The target was a CarD C-terminal domain-containing protein from Erysipelotrichaceae, possibly just one domain of the full protein.

Target sequence: MFQIGDEISYTNKGIFQVKEIINKRNRKREVESWYVLHSINNDVETSITTPVTNPNLRLMMSKEDILQLIEDMPTLETVWSDDRHVREDRFEKMLNSGDIRQWATMSKTIYEMKKQKEINKKNISERDKFFFDRGENLLFDEISLCLHIKRDDVHDFIYSKHPVS

The binder was a 120-residue nanobody, numbered here sequentially along the chain rather than by an antibody scheme.

Starting sequence: QVQLQESGGGLVQPGGSLRLSCAASGSGADYLNRGWYRQAPGKQREQVATIYLNGEIIYADSVKGRFTISRDNAKNTVYLQMNSLKPEDTAVYYCNAERDLDEDEGLDSWGQGTQVTVSS

In silico complex, binder last:
């Protein structure tokens, strides 16, 4: 159970802070504890409430774990499929996994295909762009918050950790 | 953006009555579940009463039979009539407006709170 002040990832929704724990009836009319969550980048007048048992919540990654992820990025194995249905189903599952390593793998997979298609003056599909943009935003938002660096500086920071680019 | 303003709090003797009001303004204010929560010192904020869009009403067990929530849609205002007040009802009372996103998630707006003190 998270504590007030904890910074958490809510799967596919972003990073939130636990502002309060309240007693509220669930759908079975039983009183249970609920988190009141505020987005770290939004104003405080709008909040999300969700039961403390919500399985889609995790603590934000530690600085040590984020730095290890960044070091591992060049070795992530990409998972592109030429079958559009298989590919889109795979990316949907990766995006919804809540796993930052899955988000990094998906983003790398799409980026490398984008670079390959650019050689032939082609573009990735709009669905692939959606997954890339969404996955990168989730990944970079968490890295930015964990390392206390500006969102716009995340890309350059990642490159500074790699001996070759 | 929904904005909520509570009024009607104050000091009252045990057995007395108060009526709380909460006016809502802003876009979308007429399509929300409306309710009251309270927070006593050192305790978690707790749901007191909610009136849902479908007309269903729930109350905390501790206030059933003593408190009544009602809604004036023309004024976008909800009321909490509190009768037979007890010292344990002493708390800051917050009005709440909620859009259900799914069964396990709501998007909430909160008022600033109004103090109710029940003391002899």
């Amino acid at each position: 159970m998270f504590q007030i002040g904890d910074e958490i990832s809510y799967t596919n929704k972003g990073i939130f802070q636990v502002k309060e724990i309240i007693n509220k009836r669930n759908r079975k009319r039983e009183v249970e504890s609920w988190y009141v969550l505020h987005s770290i980048n939004n104003d405080v007048e709008t909040s999300i409430t969700t039961p403390v048992t919500n399985p889609n919540l995790r603590l934000m990654m530690s600085k040590e774990d984020i730095l290890q992820l960044i070091e591992d990025m060049p070795t992530l194995e990409t998972v592109w499929s030429d079958d559009r249905h298989v590919r889109e189903d795979r990316f949907e599952k990766m995006l919804n996994s809540g796993d930052i390593r899955q988000w990094a793998t998906m983003s790398k997979t799409i980026y490398e295909m984008k670079k390959q298609k650019e050689i032939n003056k082609k573009n990735i599909s709009e669905r692939d762009k959606f997954f890339f943009d969404r996955g990168e935003n989730l990944l970079f938002d968490e890295i930015s918050l964990c390392l206390h660096i500006k969102r716009d500086d995340v890309h350059d920071f990642i490159y500074s950790k790699h001996p070759v680019s | 953006q929904v904005q909520l303003q509570e009024s009607g709090g104050g000091l009252v003797q045990p057995g007395g009555s108060l009526r709380l009001s909460c006016a809502a303004s802003g876009s979308g204010a007429d399509y929300l579940n409306r309710g009251w929560y309270r927070q006593a010192p050192g305790k978690q904020r707790e749901q007191v009463a909610t009136i849902y869009l479908n007309g269903e009403i729930i109350y905390a067990d501790s206030v059933k039979g003593r408190f009544t929530i009602s809604r004036d849609n023309a004024k976008n205002t909800v009321y909490l009539q509190m009768n037979s007040l007890k010292p344990e009802d002493t708390a800051v009372y917050y009005c709440n407006a909620e859009r259900d996103l799914d069964e396990d998630e709501g998007l909430d707006s909160w008022g600033q709170g109004t103090q109710v003190t029940v003391s002899s």

The site consisted mostly of strands, including target residues E20 to R25 and S47 to P51, and was rich in basic side chains: K13, K24, R25, R27 and R29. The binder's framework lay against target I22 and N23, its CDR2 faced R25 and R29, and its CDR3 paired backbone to backbone with S47 and T49.

All structures and binding effects here were a prediction model's best guesses, not measurements. Each step was made on the parent sequence, meaning the best design up to that point.

## Step 1: E103D

Binder E103, in CDR3, packed against target R27 and formed a salt bridge with it. In simulations of the complex, E103D was predicted to bind far less favorably than the parent sequence. The model could no longer place the binder with confidence. Aspartate keeps the charge with a shorter reach, which may have strained the loop, but no contacts were available to show that.

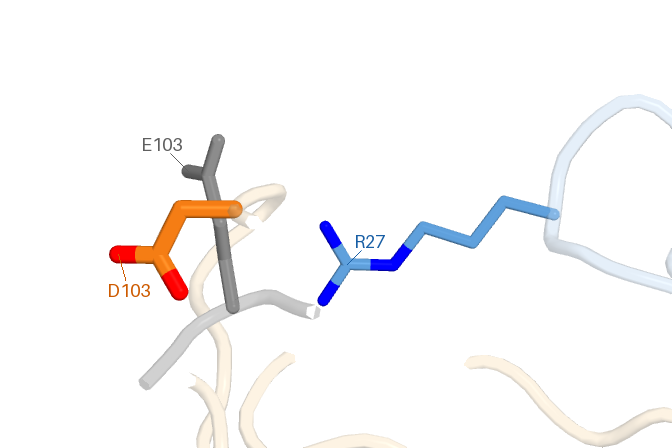
E103D beside target R27, with the old side chain in gray, the new one in orange and target residues in blue. Only one of the repeated predictions is pictured each time, with dashes for its possible hydrogen bonds; the text follows the consensus of the predictions, so the two can differ.

## Step 2: Y59F and S109D

Binder Y59, in CDR2, hydrogen-bonded to target R25 through its backbone, while S109 in CDR3 had no lasting target contact. The double swap seemed, by prediction, to bind about as strongly as the parent sequence. F59 kept the backbone bond and D109 stayed clear of the target, so the tyrosine hydroxyl looked dispensable.

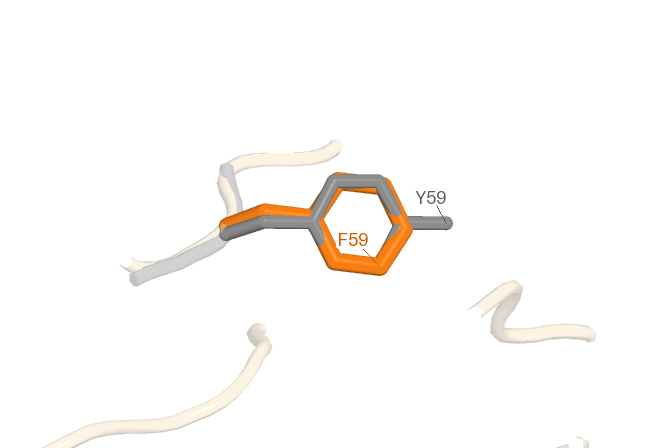
Y59F, with no target residue near enough to draw.

## Step 3: Y59A

This swap removed the whole ring from binder Y59, whose backbone bonded to target R25. The computed verdict was an impaired binder. A59 only grazed R25, although binder L107 picked up a contact with target I48. Since phenylalanine had been tolerated, the ring probably helped hold the backbone in its bonding position.

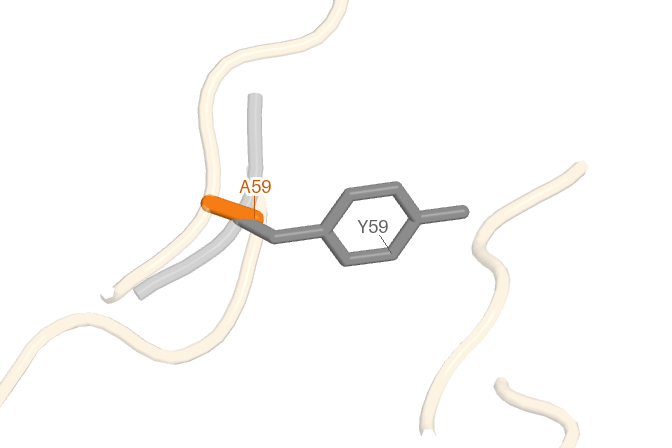
Y59A, with no target residue within drawing range.

## Step 4: I58E and D108Y

Binder I58, in CDR2, rested against target R25 and R29. D108, in CDR3, paired with the backbone of target S47 and both touched and hydrogen-bonded to T49. With the two swaps, the modelled interface bound far worse, and no reliable pose emerged. A glutamate beside two arginines looks attractive on paper, but this step alone could not separate its effect from the tyrosine's.

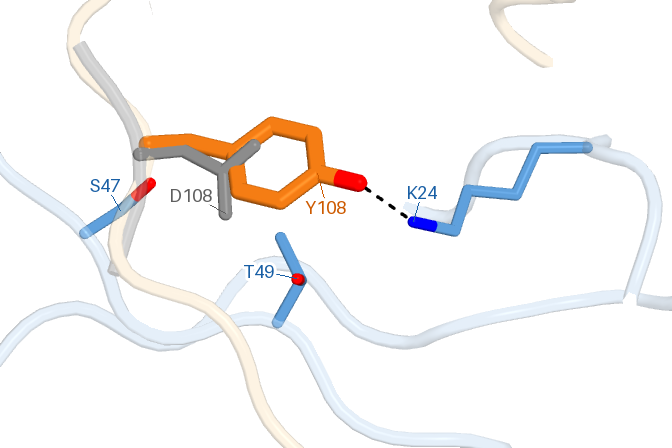
D108Y with target K24, S47 and T49.

## Step 5: D108Y

Here binder D108, the partner of target S47 and T49, was swapped alone. D108Y was predicted to impair binding, again leaving the pose uncertain. A large ring may not fit where the two backbones meet. The loss was smaller than in step 4, suggesting that I58E had added harm of its own.

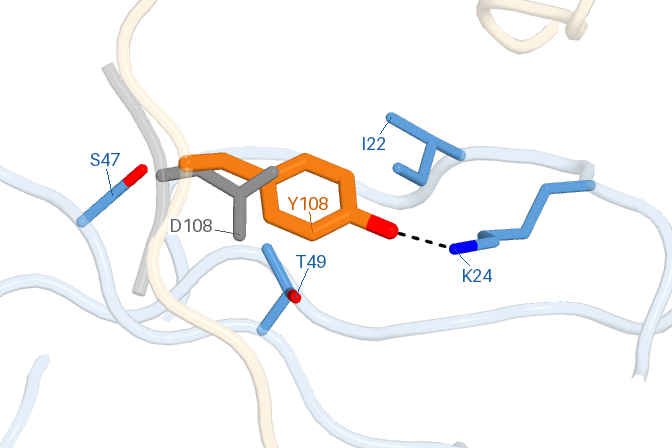
D108Y with target I22, K24, S47 and T49.

## Step 6: L107F

Binder L107, in CDR3, leaned on target T46. In simulations, L107F was predicted to bind less favorably than the parent sequence, and the complex had no dependable arrangement. The bulkier, stiffer ring may have disturbed the backbone pairing on either side of it.

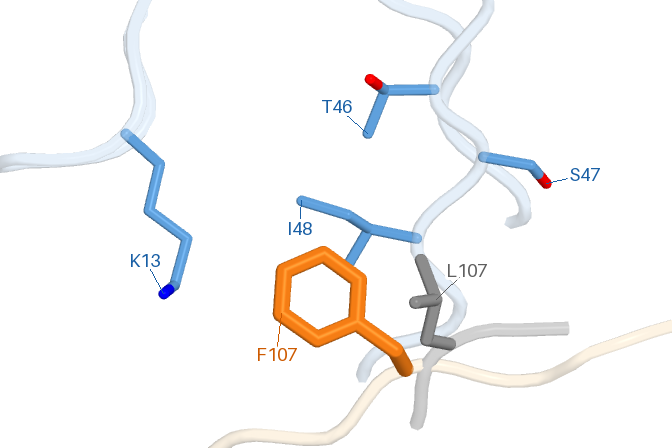
L107F with target K13, T46, S47 and I48.

## Step 7: E56D and D108E

Binder E56, in CDR2, formed a salt bridge with target R29, and D108 bonded to target S47 and T49. This variant appeared in the model to bind far less strongly than the parent sequence, with no trustworthy pose. Both charges were preserved, so side-chain length probably mattered, though neither swap could be singled out.

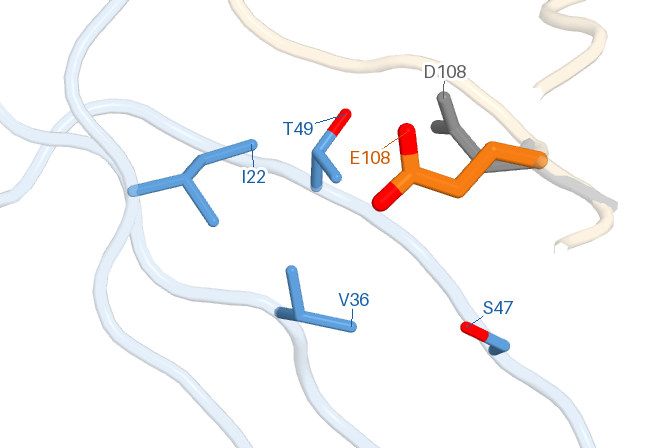
D108E with target I22, V36, S47 and T49.

## Step 8: I58L and D108S

Binder I58 touched target R25 and R29, while D108 sat against target S47 and T49. The predicted verdict was an improved binder, and this became the parent sequence.

L58 stayed against R25. S108 kept the backbone pairing and hydrogen-bonded to S47 in place of T49. In the framework, binder Q44 gained packing on target I22 and N23 and a hydrogen bond to S33. A small polar residue at 108 may let the strands settle together, consistent with the trouble seen with larger ones, but the credit belonged to the pair.

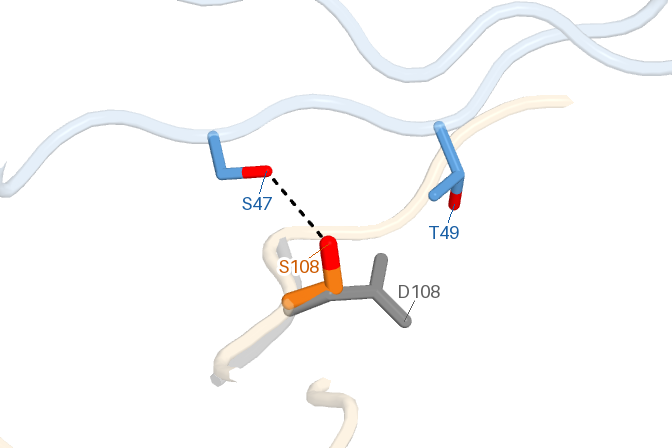
D108S with target S47 and T49.

## Step 9: E56T

Binder E56 still held its salt bridge to target R29. With E56T, the computed interface bound no differently. The short, neutral threonine hardly reached R29, suggesting that the bridge contributed little, as is common when water competes for both charges.

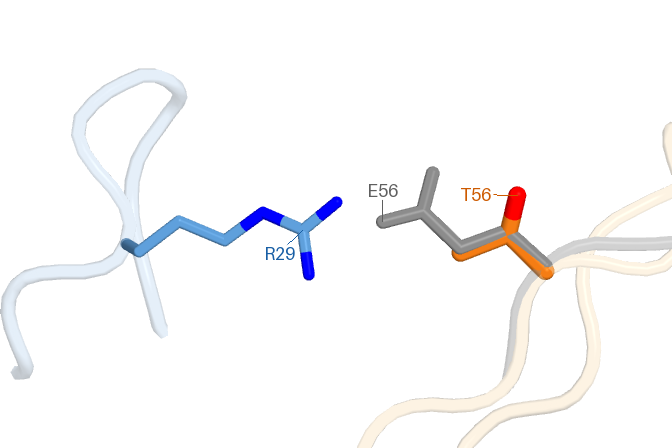
E56T beside target R29.

## Step 10: E105D

Binder E105, in CDR3, packed on target Y10, K13 and I48, with a hydrogen bond to Y10 and a salt bridge to K13. E105D probably made no difference to binding, according to the model. D105 kept Y10 and I48 but traded K13 for packing and a hydrogen bond with target T50. Binder D104 lost its own bond to T50, and Q44 lost some packing. The gains and losses apparently balanced.

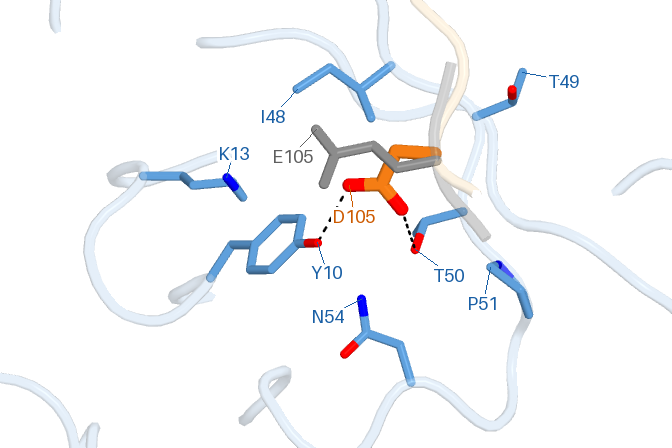
E105D with target Y10, K13, I48, T50 and their neighbors.

## Step 11: L58K and D104G

Binder L58 lay against target R25, and the backbone of D104, in CDR3, bonded to target T50. The variant's computed binding was less favorable than that of the parent sequence.

K58 put a positive charge near target R29, and G104 only brushed target W34. Binder E105 shifted from K13 and I48 toward T50, and S108 gained a bond to T49. Charge repulsion, a floppier loop or both could have caused the decline.

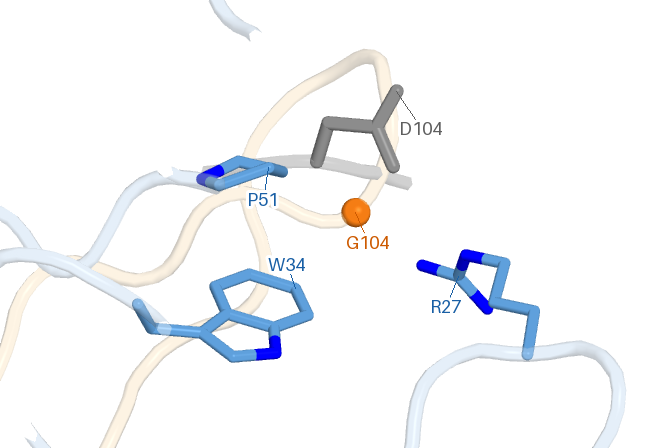
D104G with target R27, W34 and P51.

## Step 12: E56Y and E98Q

Binder E56 paired with target R29, while E98, in CDR3, had a salt bridge to target K24 and a hydrogen bond to T49. The variant seemed, in the prediction, to bind less strongly than the parent sequence.

Y56 hydrogen-bonded to R29, but Q98 made little contact with either former partner. The D104–T50 and E105–K13 links from binder to target also went, though S108 gained a bond to T49. Because position 56 had tolerated losing its charge, E98Q was the likelier cause, but it was not tested alone.

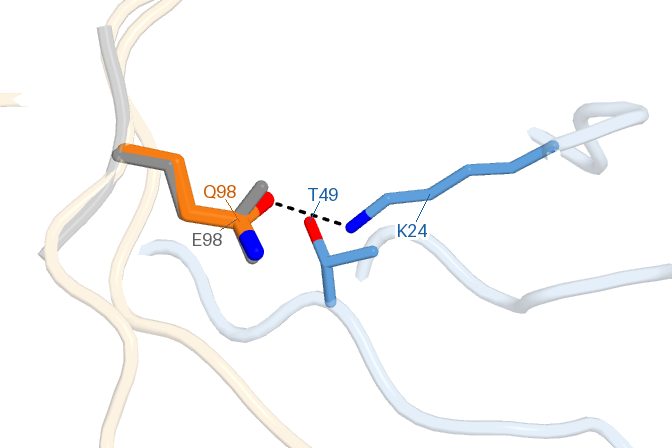
E98Q with target K24 and T49.

## Step 13: G106F

Binder G106, in CDR3, met the target only through a backbone hydrogen bond with T49. The model's verdict on G106F was an improved binder, and it joined I58L and D108S in the parent sequence.

F106 kept that bond and packed against target K24 and W34. Binder S108 added bonds to T49 and the S47 backbone, while E98 lost its bond to T49. The ring probably filled space that glycine had left empty, covering the tryptophan and the lysine's greasy stem.

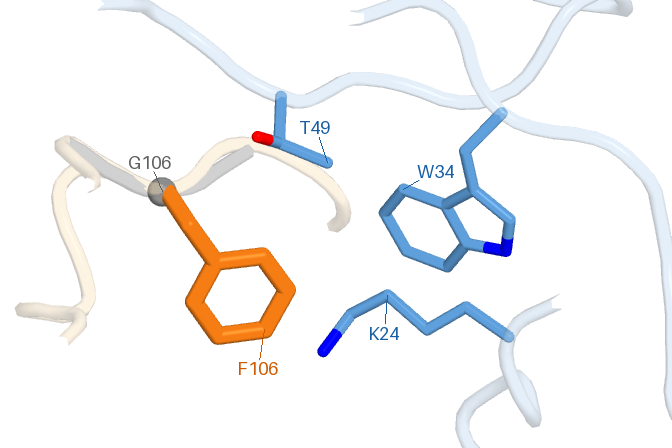
G106F with target K24, W34 and T49.

## Step 14: E103P

By now, binder E103 packed on target R27 without a salt bridge. With E103P, the predicted interface bound no differently. Proline made only glancing contact with R27, and binder D102 formed a salt bridge with target K13, perhaps compensating. The contacts did not explain why proline was tolerated when aspartate, on an earlier parent sequence, was not.

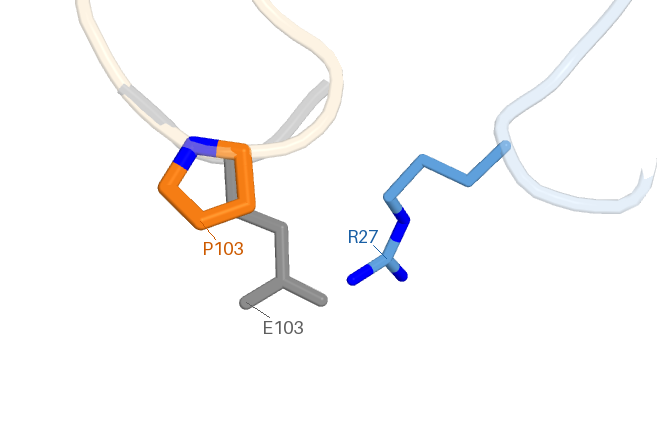
E103P beside target R27.

## Step 15: F106L and L107N

Binder F106 covered target K24 and W34 and paired with T49, while L107 now only skimmed target T46 and S47. Together the swaps were predicted to impair binding. Both new residues kept their predecessors' contacts, but binder S108 lost a hydrogen bond to S47. Leucine may have covered W34 less well, or asparagine may have unsettled the strand.

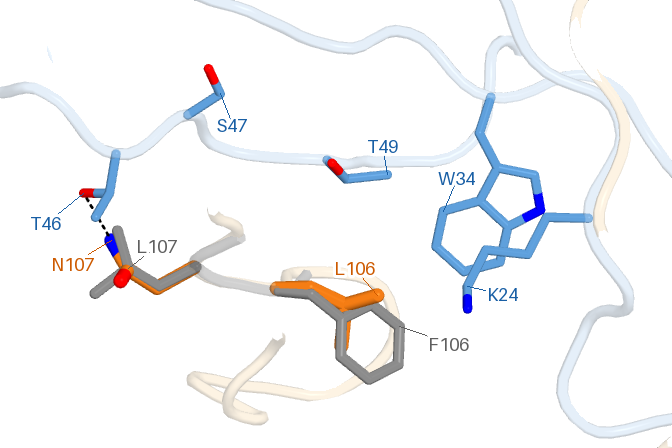
F106L and L107N with target K24, W34, T46, S47 and T49.

## Step 16: E105M

Binder E105 retained its packing on target Y10, K13 and I48 and its polar links to Y10 and K13. From the simulations, E105M was expected to bind as favorably as the parent sequence. Methionine kept the packing without those links, and binder S108 lost hydrogen bonds to target S47. Taken with E105D, this suggested that contact with Y10 and I48 mattered more than charge.

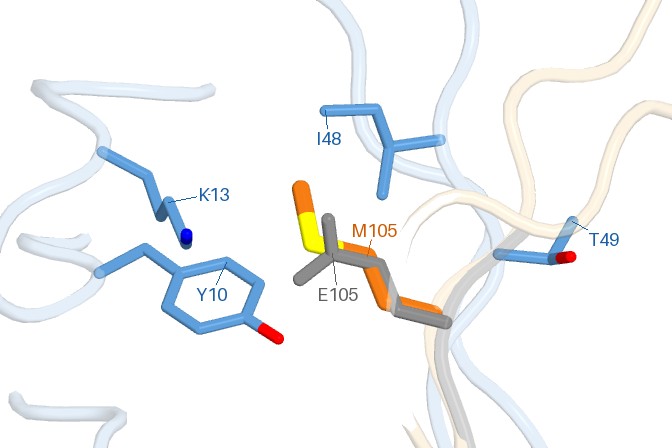
E105M with target Y10, K13, I48 and T49.

## Step 17: S109N

Binder S109 made only faint contact with target T46. S109N appeared to bind about as strongly as the parent sequence in the model. N109 found no steady partner, and the salt bridge from binder E56 to target R29 disappeared, another hint that it was expendable.

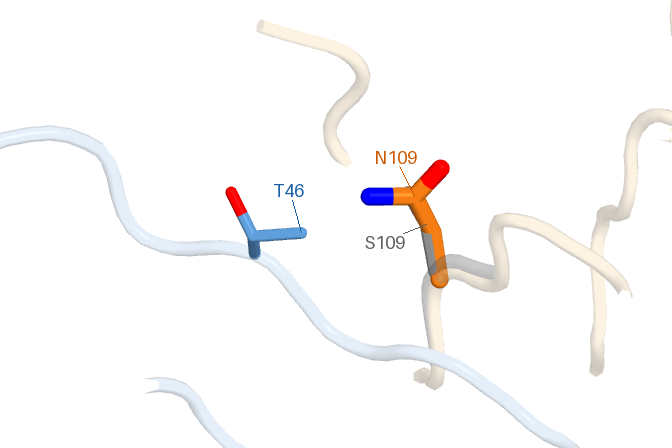
S109N near target T46.

## Step 18: L32Y and E103P

Binder L32, in CDR1, had no consistent target contact, and E103 rested on target R27. The computed verdict was an equivalent binder. Y32 stayed off the target, while P103 again grazed R27 and binder D102 again paired with target K13. Since this matched E103P alone, L32Y apparently added nothing.

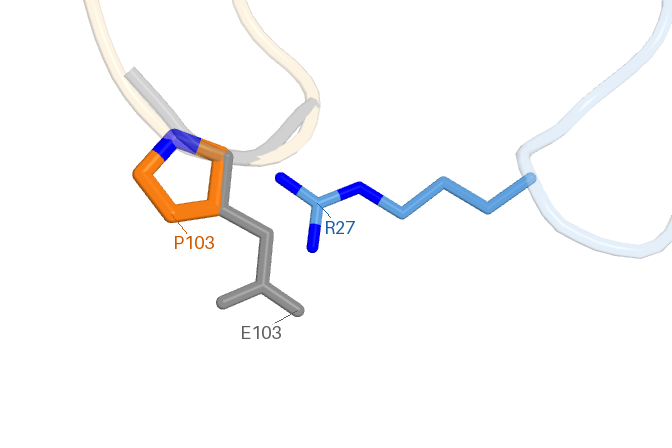
E103P near target R27.

## The resulting design

The best design was the one from step 13, carrying I58L, G106F and D108S. It was predicted to bind far better than the start, with moderate confidence in the modelled interface.

Final sequence: QVQLQESGGGLVQPGGSLRLSCAASGSGADYLNRGWYRQAPGKQREQVATIYLNGEILYADSVKGRFTISRDNAKNTVYLQMNSLKPEDTAVYYCNAERDLDEDEFLSSWGQGTQVTVSS

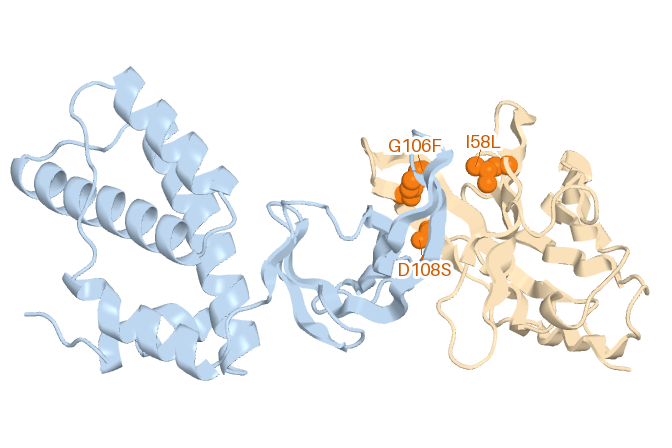
The whole final complex, with the target in pale blue, the binder in pale orange and the changed side chains as orange spheres.

For this target, the predictions favored a CDR3 paired with the backbone of target S47 and T49. They favored phenylalanine at binder 106 to cover target K24 and W34, leucine at 107, and a small polar residue at 108. In CDR2, they favored an aliphatic residue at 58 against target R25 and an aromatic ring at 59, although L58 and S108 were only tested together. The acid at binder 98, facing target K24, looked worth keeping. Framework Y37, Q44, R45, Q47 and W110 held the strand around target I22 and N23 but were never varied.

Binder positions 32, 56, 105 and 109 accepted some swaps, and several salt bridges looked optional despite the basic site. The predictions argued against aromatic bulk at 107 or 108, alanine at 59 and aspartate at 103. On the weaker evidence of paired swaps, they also disfavored either charge at 58, glycine at 104 and glutamate at 108.